# Tuning a minibinder against an Acinetobacter barstar domain protein

The starting design is an 81-residue minibinder that lays its first and third helices and a long C-terminal loop against the target, a barstar (barnase inhibitor) domain-containing protein from Acinetobacter. All structures and outcomes here are model predictions, not experimental results.

Target sequence: MPLLHDFVLLNKNEFSYDDCCELVGKVSYDVSIHDDLIVYFNDFLKWIPTYNPSLKVWHTGLNYYGVTVIDGDGAKEAFQLFSSLVNVLKLSPKVLTLTGAYTFVHAYDDVIDPNENVDRILRETAGYEKIIMQKSDVIGQFKILAELMQKIIHSNNSLYVLHLGI

Starting design: GVEERGRFRQLVRAMVSTDDLDELKRLFEAIIDEIDESDFTYPGQTKEDLKRKVRLRFYLLARMIRAGEQPNLNGPVRLDP

Modelled complex:
């Protein structure tokens, strides 16, 4: 199973912000975004106003290892971002290729010793991730995200999107 | 499926939250087993690619635990070039 971020549209009357953290592993998702794309676009995603229901704080950007609420306070900015990314991605070839995060890119032994000199291993095996995806799939996913944001905008504060991090 | 993804997510969140190296190792091994047992298919990524990414997180978390540091759970764990 790949590392995926999941997004689901919810009604405040059915699942309050206090209850939504209980939904991890229990609901069908509207769209899933590969972690490589979340990491790649993170500097833009940080501009979206969001709510952390676990810590009960308003912030910006996605809670990478947790859950995030995008509601009417952030949906307009999120809609503009995802719609703009769709338009940018239309410029790419059919096979989308992106230079991803600096990470382990070479094969590494299965034996894991937490006391091993990790700095040496990182220097010897690290490089940039090569992200290879079908353009139409990525555009379709961001279109669904934009549509979810539009539903929030038009919902008179009754809807929100729950993001489930990795 | 939803439940399989939920279990994987719970293991990852536990791994990034622990301050105990022995627990970190056990959680890492459980995640590797989960990947091996899955019907994983994803264009441009293999089970080995996914394991490689989990290994990076394991080593960086181990280093943070030994240094008495806390991971930033609001963003991805990154290397500096």
């Amino acid at each position: 199973m790949p590392l995926l971020h999941d997004f689901v549209l919810l009604n405040k009357n059915e699942f309050s912000y206090d209850d939504c953290c209980e939904l991890v592993g229990k609901v069908s998702y509207d769209v899933s975004i590969h972690d490589d794309l979340i990491v790649y676009f993170n500097d833009f995603l940080k501009w979206i106003p969001t709510y952390n229901p676990s810590l009960k704080v308003w912030h910006t950007g996605l809670n990478y290892y947790g859950v995030t609420v995008i509601d009417g306070d952030g949906a307009k900015e999120a809609f503009q971002l995802f719609s703009s990314l769709v338009n940018v991605l239309k410029l790419s070839p059919k096979v989308l290729t992106l230079t991803g995060a600096y990470t382990f890119v070479h094969a590494y032994d299965d034996v894991i010793d937490p006391n091993e000199n990790v700095d040496r291993i990182l220097r010897e095996t690290a490089g940039y991730e090569k992200i290879i995806m079908q353009k139409s799939d990525v555009i379709g996913q961001f279109k669904i995200l934009a549509e979810l944001m539009q539903k929030i905008i038009h919902s008179n504060n009754s809807l929100y999107v729950l993001h489930l991090g990795i | 499926g939803v439940e399989e993804r939920g279990r994987f997510r719970q293991l990852v969140r536990a791994m990034v939250s622990t301050d105990d190296l022995d627990e970190l190792k056990r959680l890492f091994e459980a995640i590797i087993d989960e990947i091996d047992e899955s019907d994983f298919t994803y264009p441009g990524q293999t089970k080995e690619d996914l394991k490689r990414k989990v290994r990076l997180r394991f080593y960086l978390l181990a280093r943070m635990i030994r240094a008495g540091e806390q991971p930033n759970l609001n963003g991805p764990v990154r290397l500096d070039p």

Residues are the binder's unless marked as the target's. On helix 1, R5 and R9 form salt bridges with target D6. Helix 3 runs from the target's N-terminus to a hydrophobic patch around target F104, I112 and V118. The C-terminal loop passes over target Y64 and Y65, then sets L79 against target Y102 and L122.

## 1. G6H

G6H is predicted to be inconsequential for binding. The helix 1 glycine only grazes target G25, while histidine rests on target V24 and G25. Nearby V2 and R5 lose contacts, which may cancel the gain. The starting design remains the current lead.

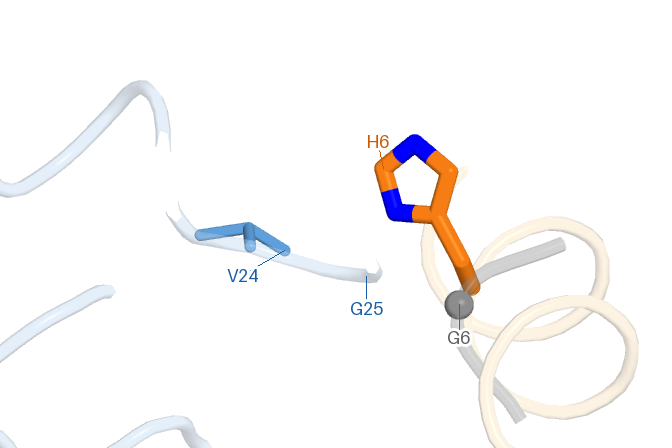
G6H beside target V24 and G25, with the old residue gray, the new one orange and the target's residues blue. The close-ups each come from a single predicted structure, whose polar contacts are dashed; the discussion ignores those that don't recur across predictions.

## 2. R52E

In the model, R52E leaves the binder no more or less sticky. This helix 3 arginine pairs with target E129 and hydrogen-bonds to the target F104 backbone. Glutamate bonds to the target A107 backbone instead, and K53 takes over the salt bridge, perhaps cushioning the charge reversal. R52 stays.

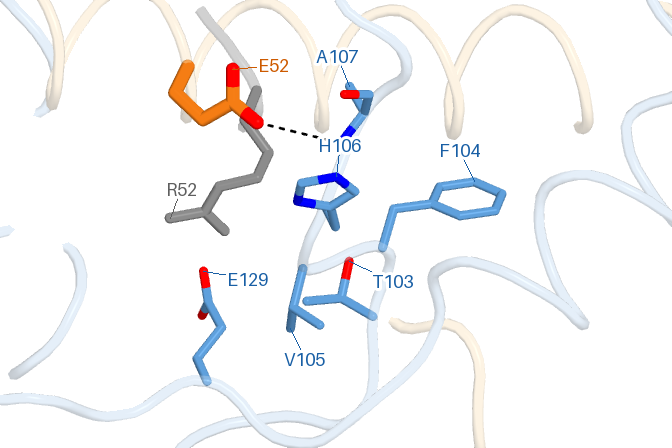
R52E with target T103 to A107 and E129.

## 3. L50T

The L50T variant is predicted to bind far more tightly than the current lead, and replaces it. Leucine on helix 3 lies against target M1, P2 and L3. Threonine keeps the contact with target L3 and hydrogen-bonds to the target M1 backbone. A small polar side chain probably suits this chain end, though that bond need not be the reason.

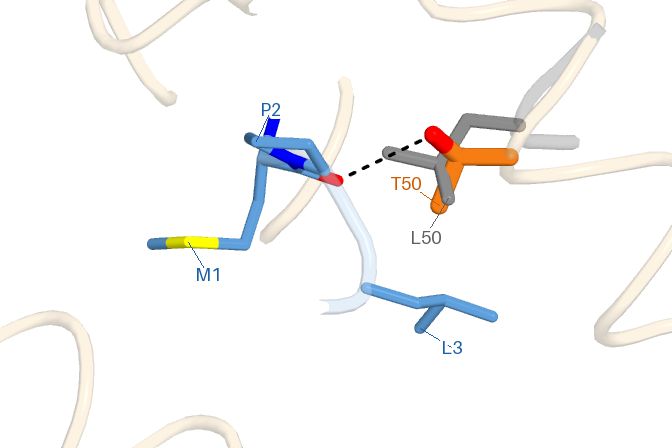
L50T with target M1, P2 and L3.

## 4. R52F

With R52F, binding is expected to decrease, so arginine stays. Phenylalanine settles on target H106 and A107, giving up arginine's hydrogen bond and salt bridge, while K25 and F28 lose target I112. Since glutamate is tolerated here, the trouble is more likely the bulky ring than the missing positive charge.

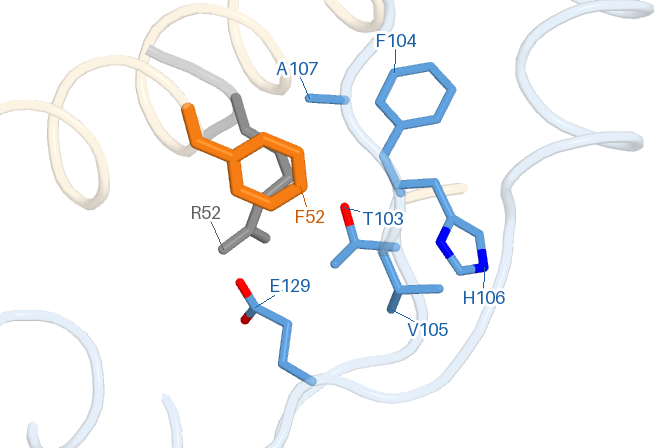
R52F with target T103 to A107 and E129.

## 5. N74D

N74D is neutral for predicted affinity and is not kept. Both asparagine and aspartate only skim target L62 and Y64 from the C-terminal loop, so there seems to be little for the added charge to help or disturb.

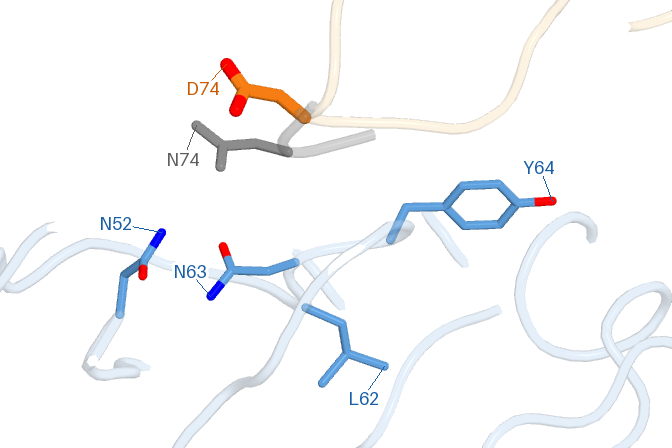
N74D with target N52, L62, N63 and Y64.

## 6. L21E, S38M, L73N, L79R

Versus the current lead, the design with L21E, S38M, L73N and L79R is predicted to bind far worse, and is dropped. Position 21 leaves target P114, position 73 loses its backbone hydrogen bonds to target Y64 and Y65, and position 79 no longer nestles against target Y102, T103 and L122. M38 adds contact with target P2. Trading interface leucines for polar residues is the likely cost, but no single mutation can be blamed.

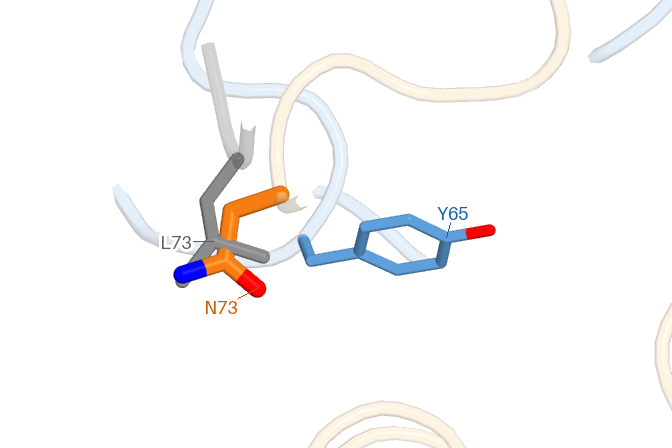
L73N with target Y65.

## 7. G75E

For predicted binding, G75E is beneficial, and it joins L50T in the current lead. The loop glycine hardly reaches target Y64 and Y65. Glutamate hydrogen-bonds to target N42 and forms a salt bridge with target K46, while V77 gains a backbone hydrogen bond to target Y65. Engaging this polar patch plausibly explains the gain, which comes even though T50 loses its hydrogen bond.

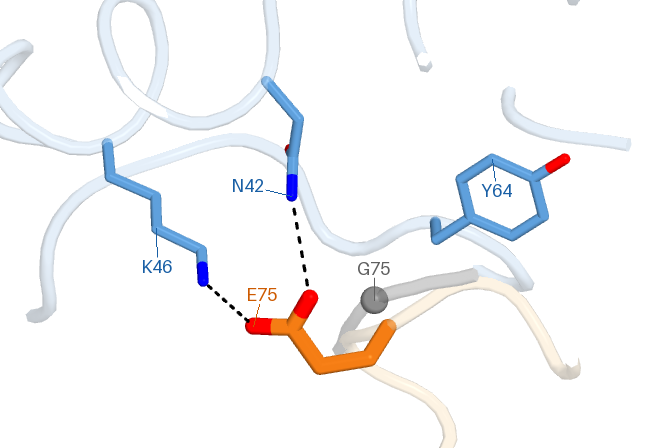
G75E with target N42, K46 and Y64.

## 8. E3P, E4L, F8M, E75M

Together, E3P, E4L, F8M and E75M make the modelled binder far less sticky, and none is kept. M75 cannot maintain the polar links to target N42 and K46. On helix 1, L4 loosens from target M1, M8 loses target L3, and proline might disturb the first turn. The damage may be shared between both regions, and the return of T50's hydrogen bond does not rescue it.

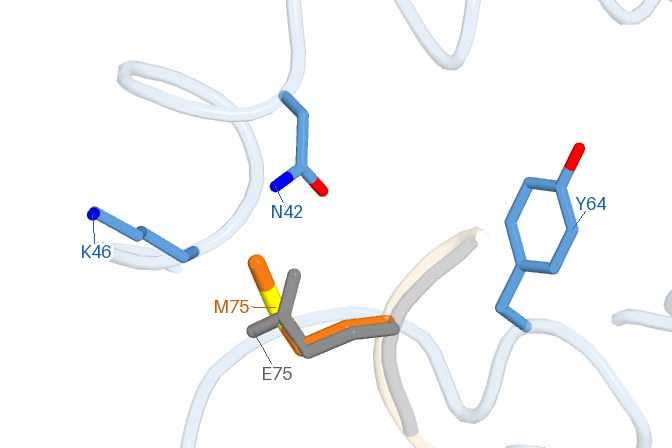
E75M with target N42, K46 and Y64.

## 9. V77P

The V77P complex is computed to be about as tight as the current lead's. Proline has no backbone NH, and it gives up valine's hydrogen bond and packing with target Y65 to lean on target Y64. The exchange appears even, and valine stays.

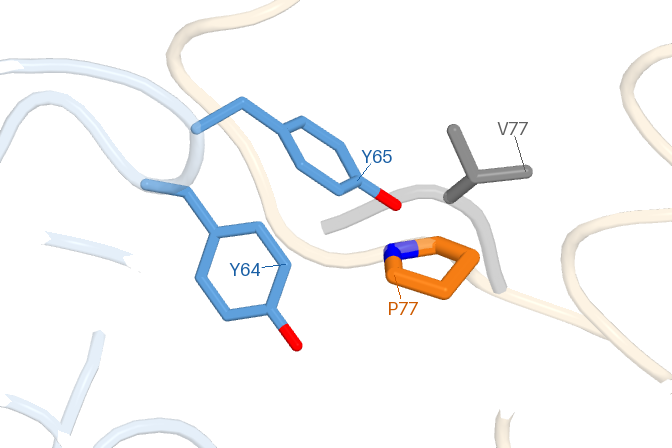
V77P with target Y64 and Y65.

## 10. T50I, R52E, P76S, L79R

With T50I, R52E, P76S and L79R, binding is expected to fall sharply, so the current lead stands. I50 returns a hydrophobic group to target P2 and L3, and E52 bonds to the target Y108 backbone. S76 loses proline's fit against target V39 and Y64, while R79 swaps target Y102 and L122 for a hydrogen bond to the target T99 backbone. L73 and E75 also lose their polar links, suggesting a wider disturbance of the loop that cannot be pinned on one mutation.

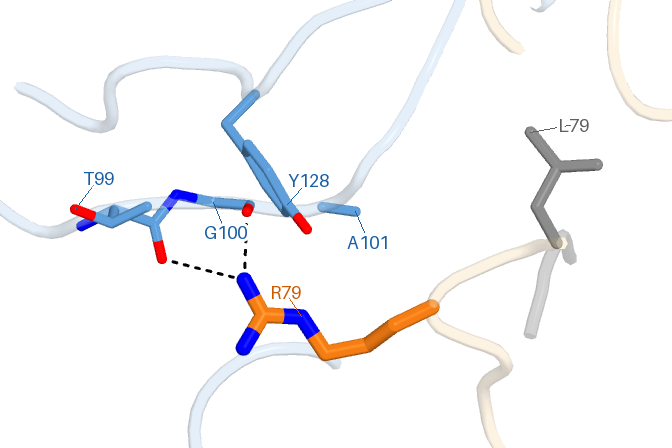
L79R with target T99, G100, A101 and Y128, the old binder overlaid on the new pose.

## 11. V12I, F40E, L56F, R57L

The combination of V12I, F40E, L56F and R57L enhances predicted affinity, and all four enter the current lead. I12 keeps valine's partners, target Y65 and I166. F56 holds target T103 and F104 and also reaches target L122. E40 retains only a contact with target M1, and L57 gives up arginine's salt bridge to target D35 and hydrogen bonds to target Y64 and Y65. Fuller hydrophobic packing may help, but with so much lost, the contacts do not clearly explain the gain.

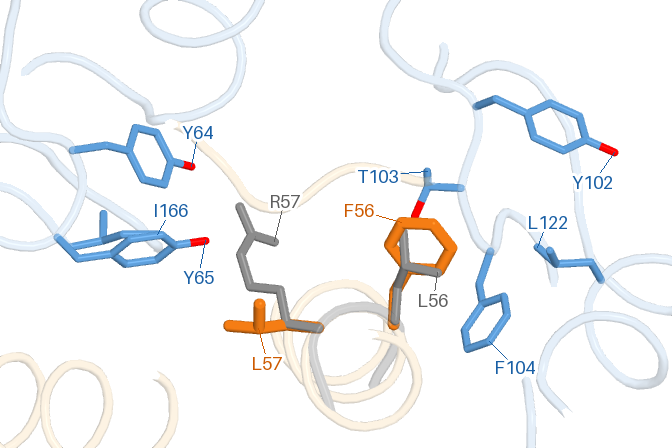
L56F and R57L with target Y64, Y65, T103, F104 and L122.

## 12. V2P

Versus the current lead, V2P is predicted to bind equally well, and is not adopted. Proline covers target G25, K26 and V27 just as valine does. It probably fits because the very start of a helix needs no backbone NH for helical bonding.

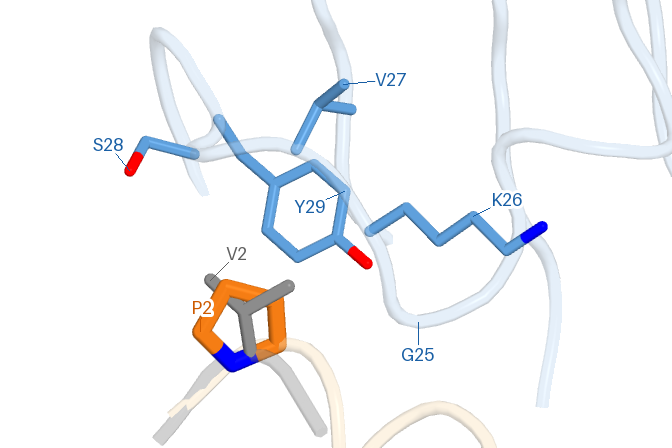
V2P with target G25 to Y29.

## 13. L73Q

L73Q makes no real difference to modelled binding, so leucine stays. Glutamine loses the packing against target Y65 but preserves the backbone-to-backbone hydrogen bond with it. The leucine side chain itself therefore looks dispensable.

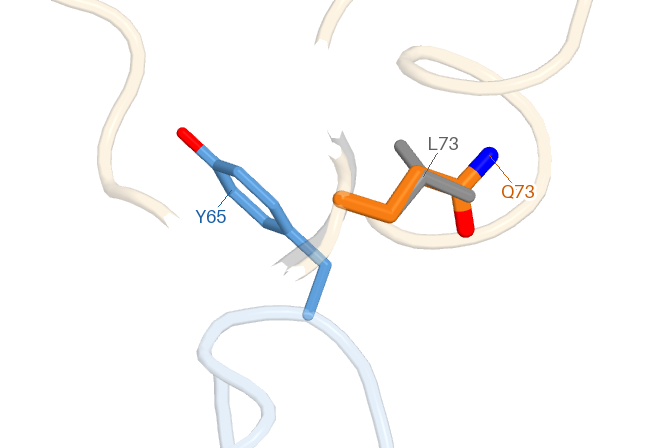
L73Q with target Y65.

## 14. R63V

R63V leaves the binder's predicted stickiness about where it is, and is not kept. Valine on helix 3 still touches target V118 but cannot replace arginine's salt bridge to target D119. That pair apparently adds little, as is common when water competes for the charges.

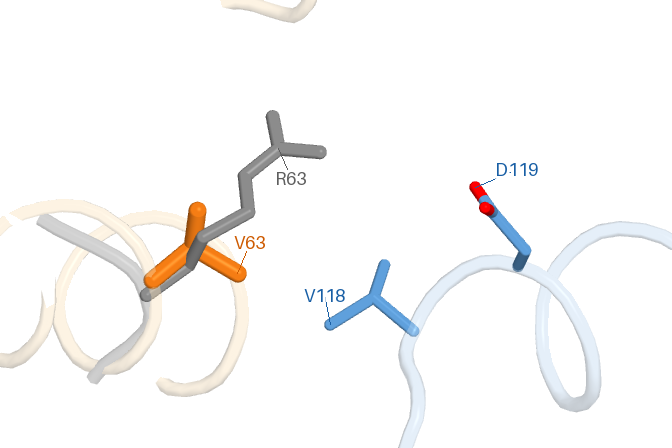
R63V with target V118 and D119.

## 15. V2A, K25G, F56N, A62G

The design with V2A, K25G, F56N and A62G is predicted to bind about as tightly as the current lead, which stands. A2 keeps only target G25, and the new glycines at 25 and 62 let go of target I112 and P114. N56 loses target L122 but hydrogen-bonds to target T103 and the target F104 backbone. New polar contacts may offset the lost packing.

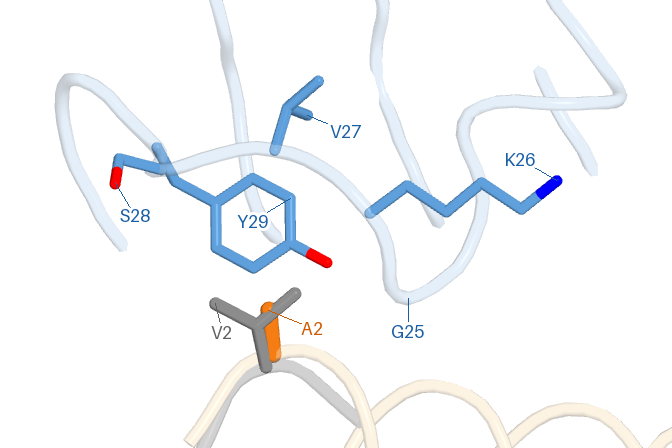
V2A with target G25 to Y29.

## 16. V2Q, L73G, N74K, P76R

With V2Q, L73G, N74K and P76R, binding is expected to stay level, and none is carried forward. Q2 loses target K26, and G73 loses the backbone bond to target Y65. However, K74 hydrogen-bonds to target T60, N63 and Y64, and R76 keeps proline's contacts with target V39 and Y64. The loop seems to trade one attachment for another.

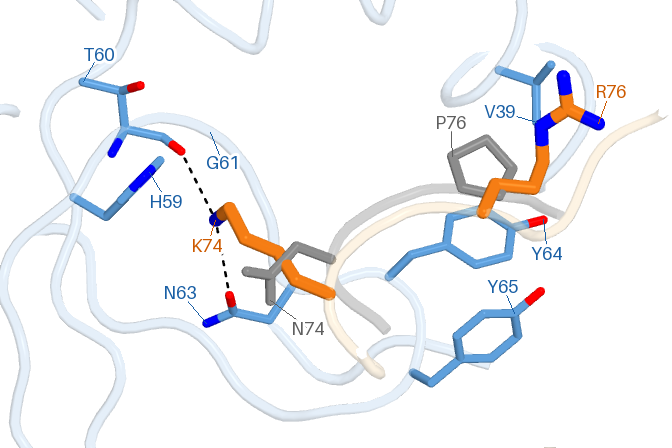
N74K and P76R with target V39, H59, T60, N63 and Y64.

## 17. K25Q, E29P, L60M, E75D

The set K25Q, E29P, L60M and E75D is neutral for predicted affinity and is not kept. Position 25 shifts from target I112 to target P114, P29 loses a marginal contact, and M60 eases away from target V118. D75 lacks the hydrogen bond to target N42 but still pairs with target K46, suggesting that charge matters more here than length.

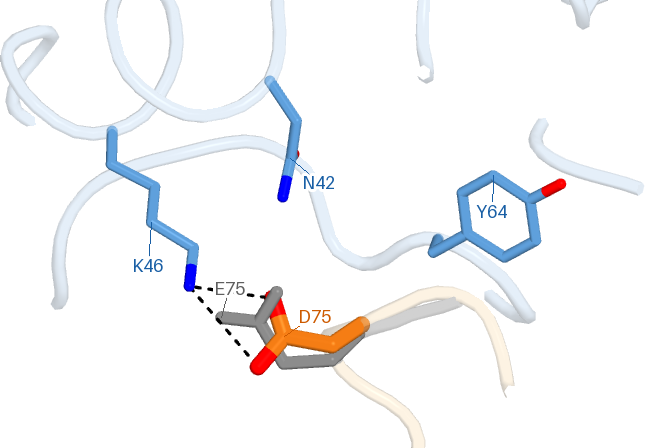
E75D with target N42, K46 and Y64.

## What this target wants from a binder

The best design overall is design 11, which carries V12I, F40E, L50T, L56F, R57L and G75E. Its modelled interface is confident, and it is predicted to bind far better than the start.

Final design: GVEERGRFRQLIRAMVSTDDLDELKRLFEAIIDEIDESDETYPGQTKEDTKRKVRFLFYLLARMIRAGEQPNLNEPVRLDP

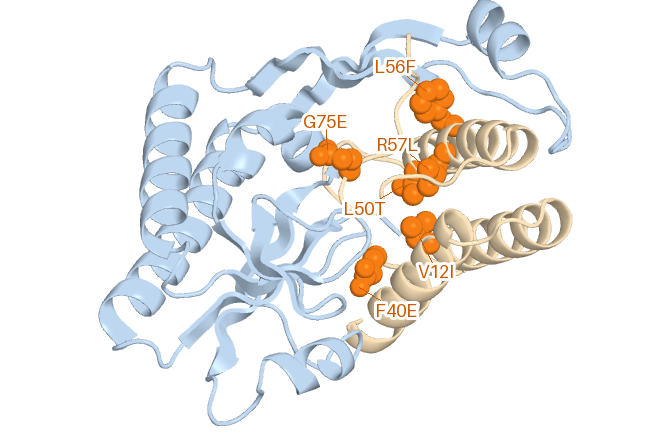
The whole final complex, with the target pale blue, the binder pale orange and side chains that differ from the start as orange spheres.

The predictions most clearly favor a small polar threonine at binder position 50, beside the target's N-terminus, and an acidic residue at 75, facing target K46. Each has support from a single mutation. I12, E40, F56 and L57 are favored only as a group.

The rest of the modelled interface includes R5 and R9 at target D6, K53 at target D36, and the aromatic F58 and Y59 around target I112, none of them varied here. The predictions also appear to favor a loop held by backbone hydrogen bonds near target Y64 and Y65, and a hydrophobic residue at 79. Positions 2, 6, 63, 73, 74 and 77 tolerate the single changes tried.

The predictions argue against phenylalanine at 52. They also caution against arginine at 79 and methionine at 75, although those appear only alongside other mutations.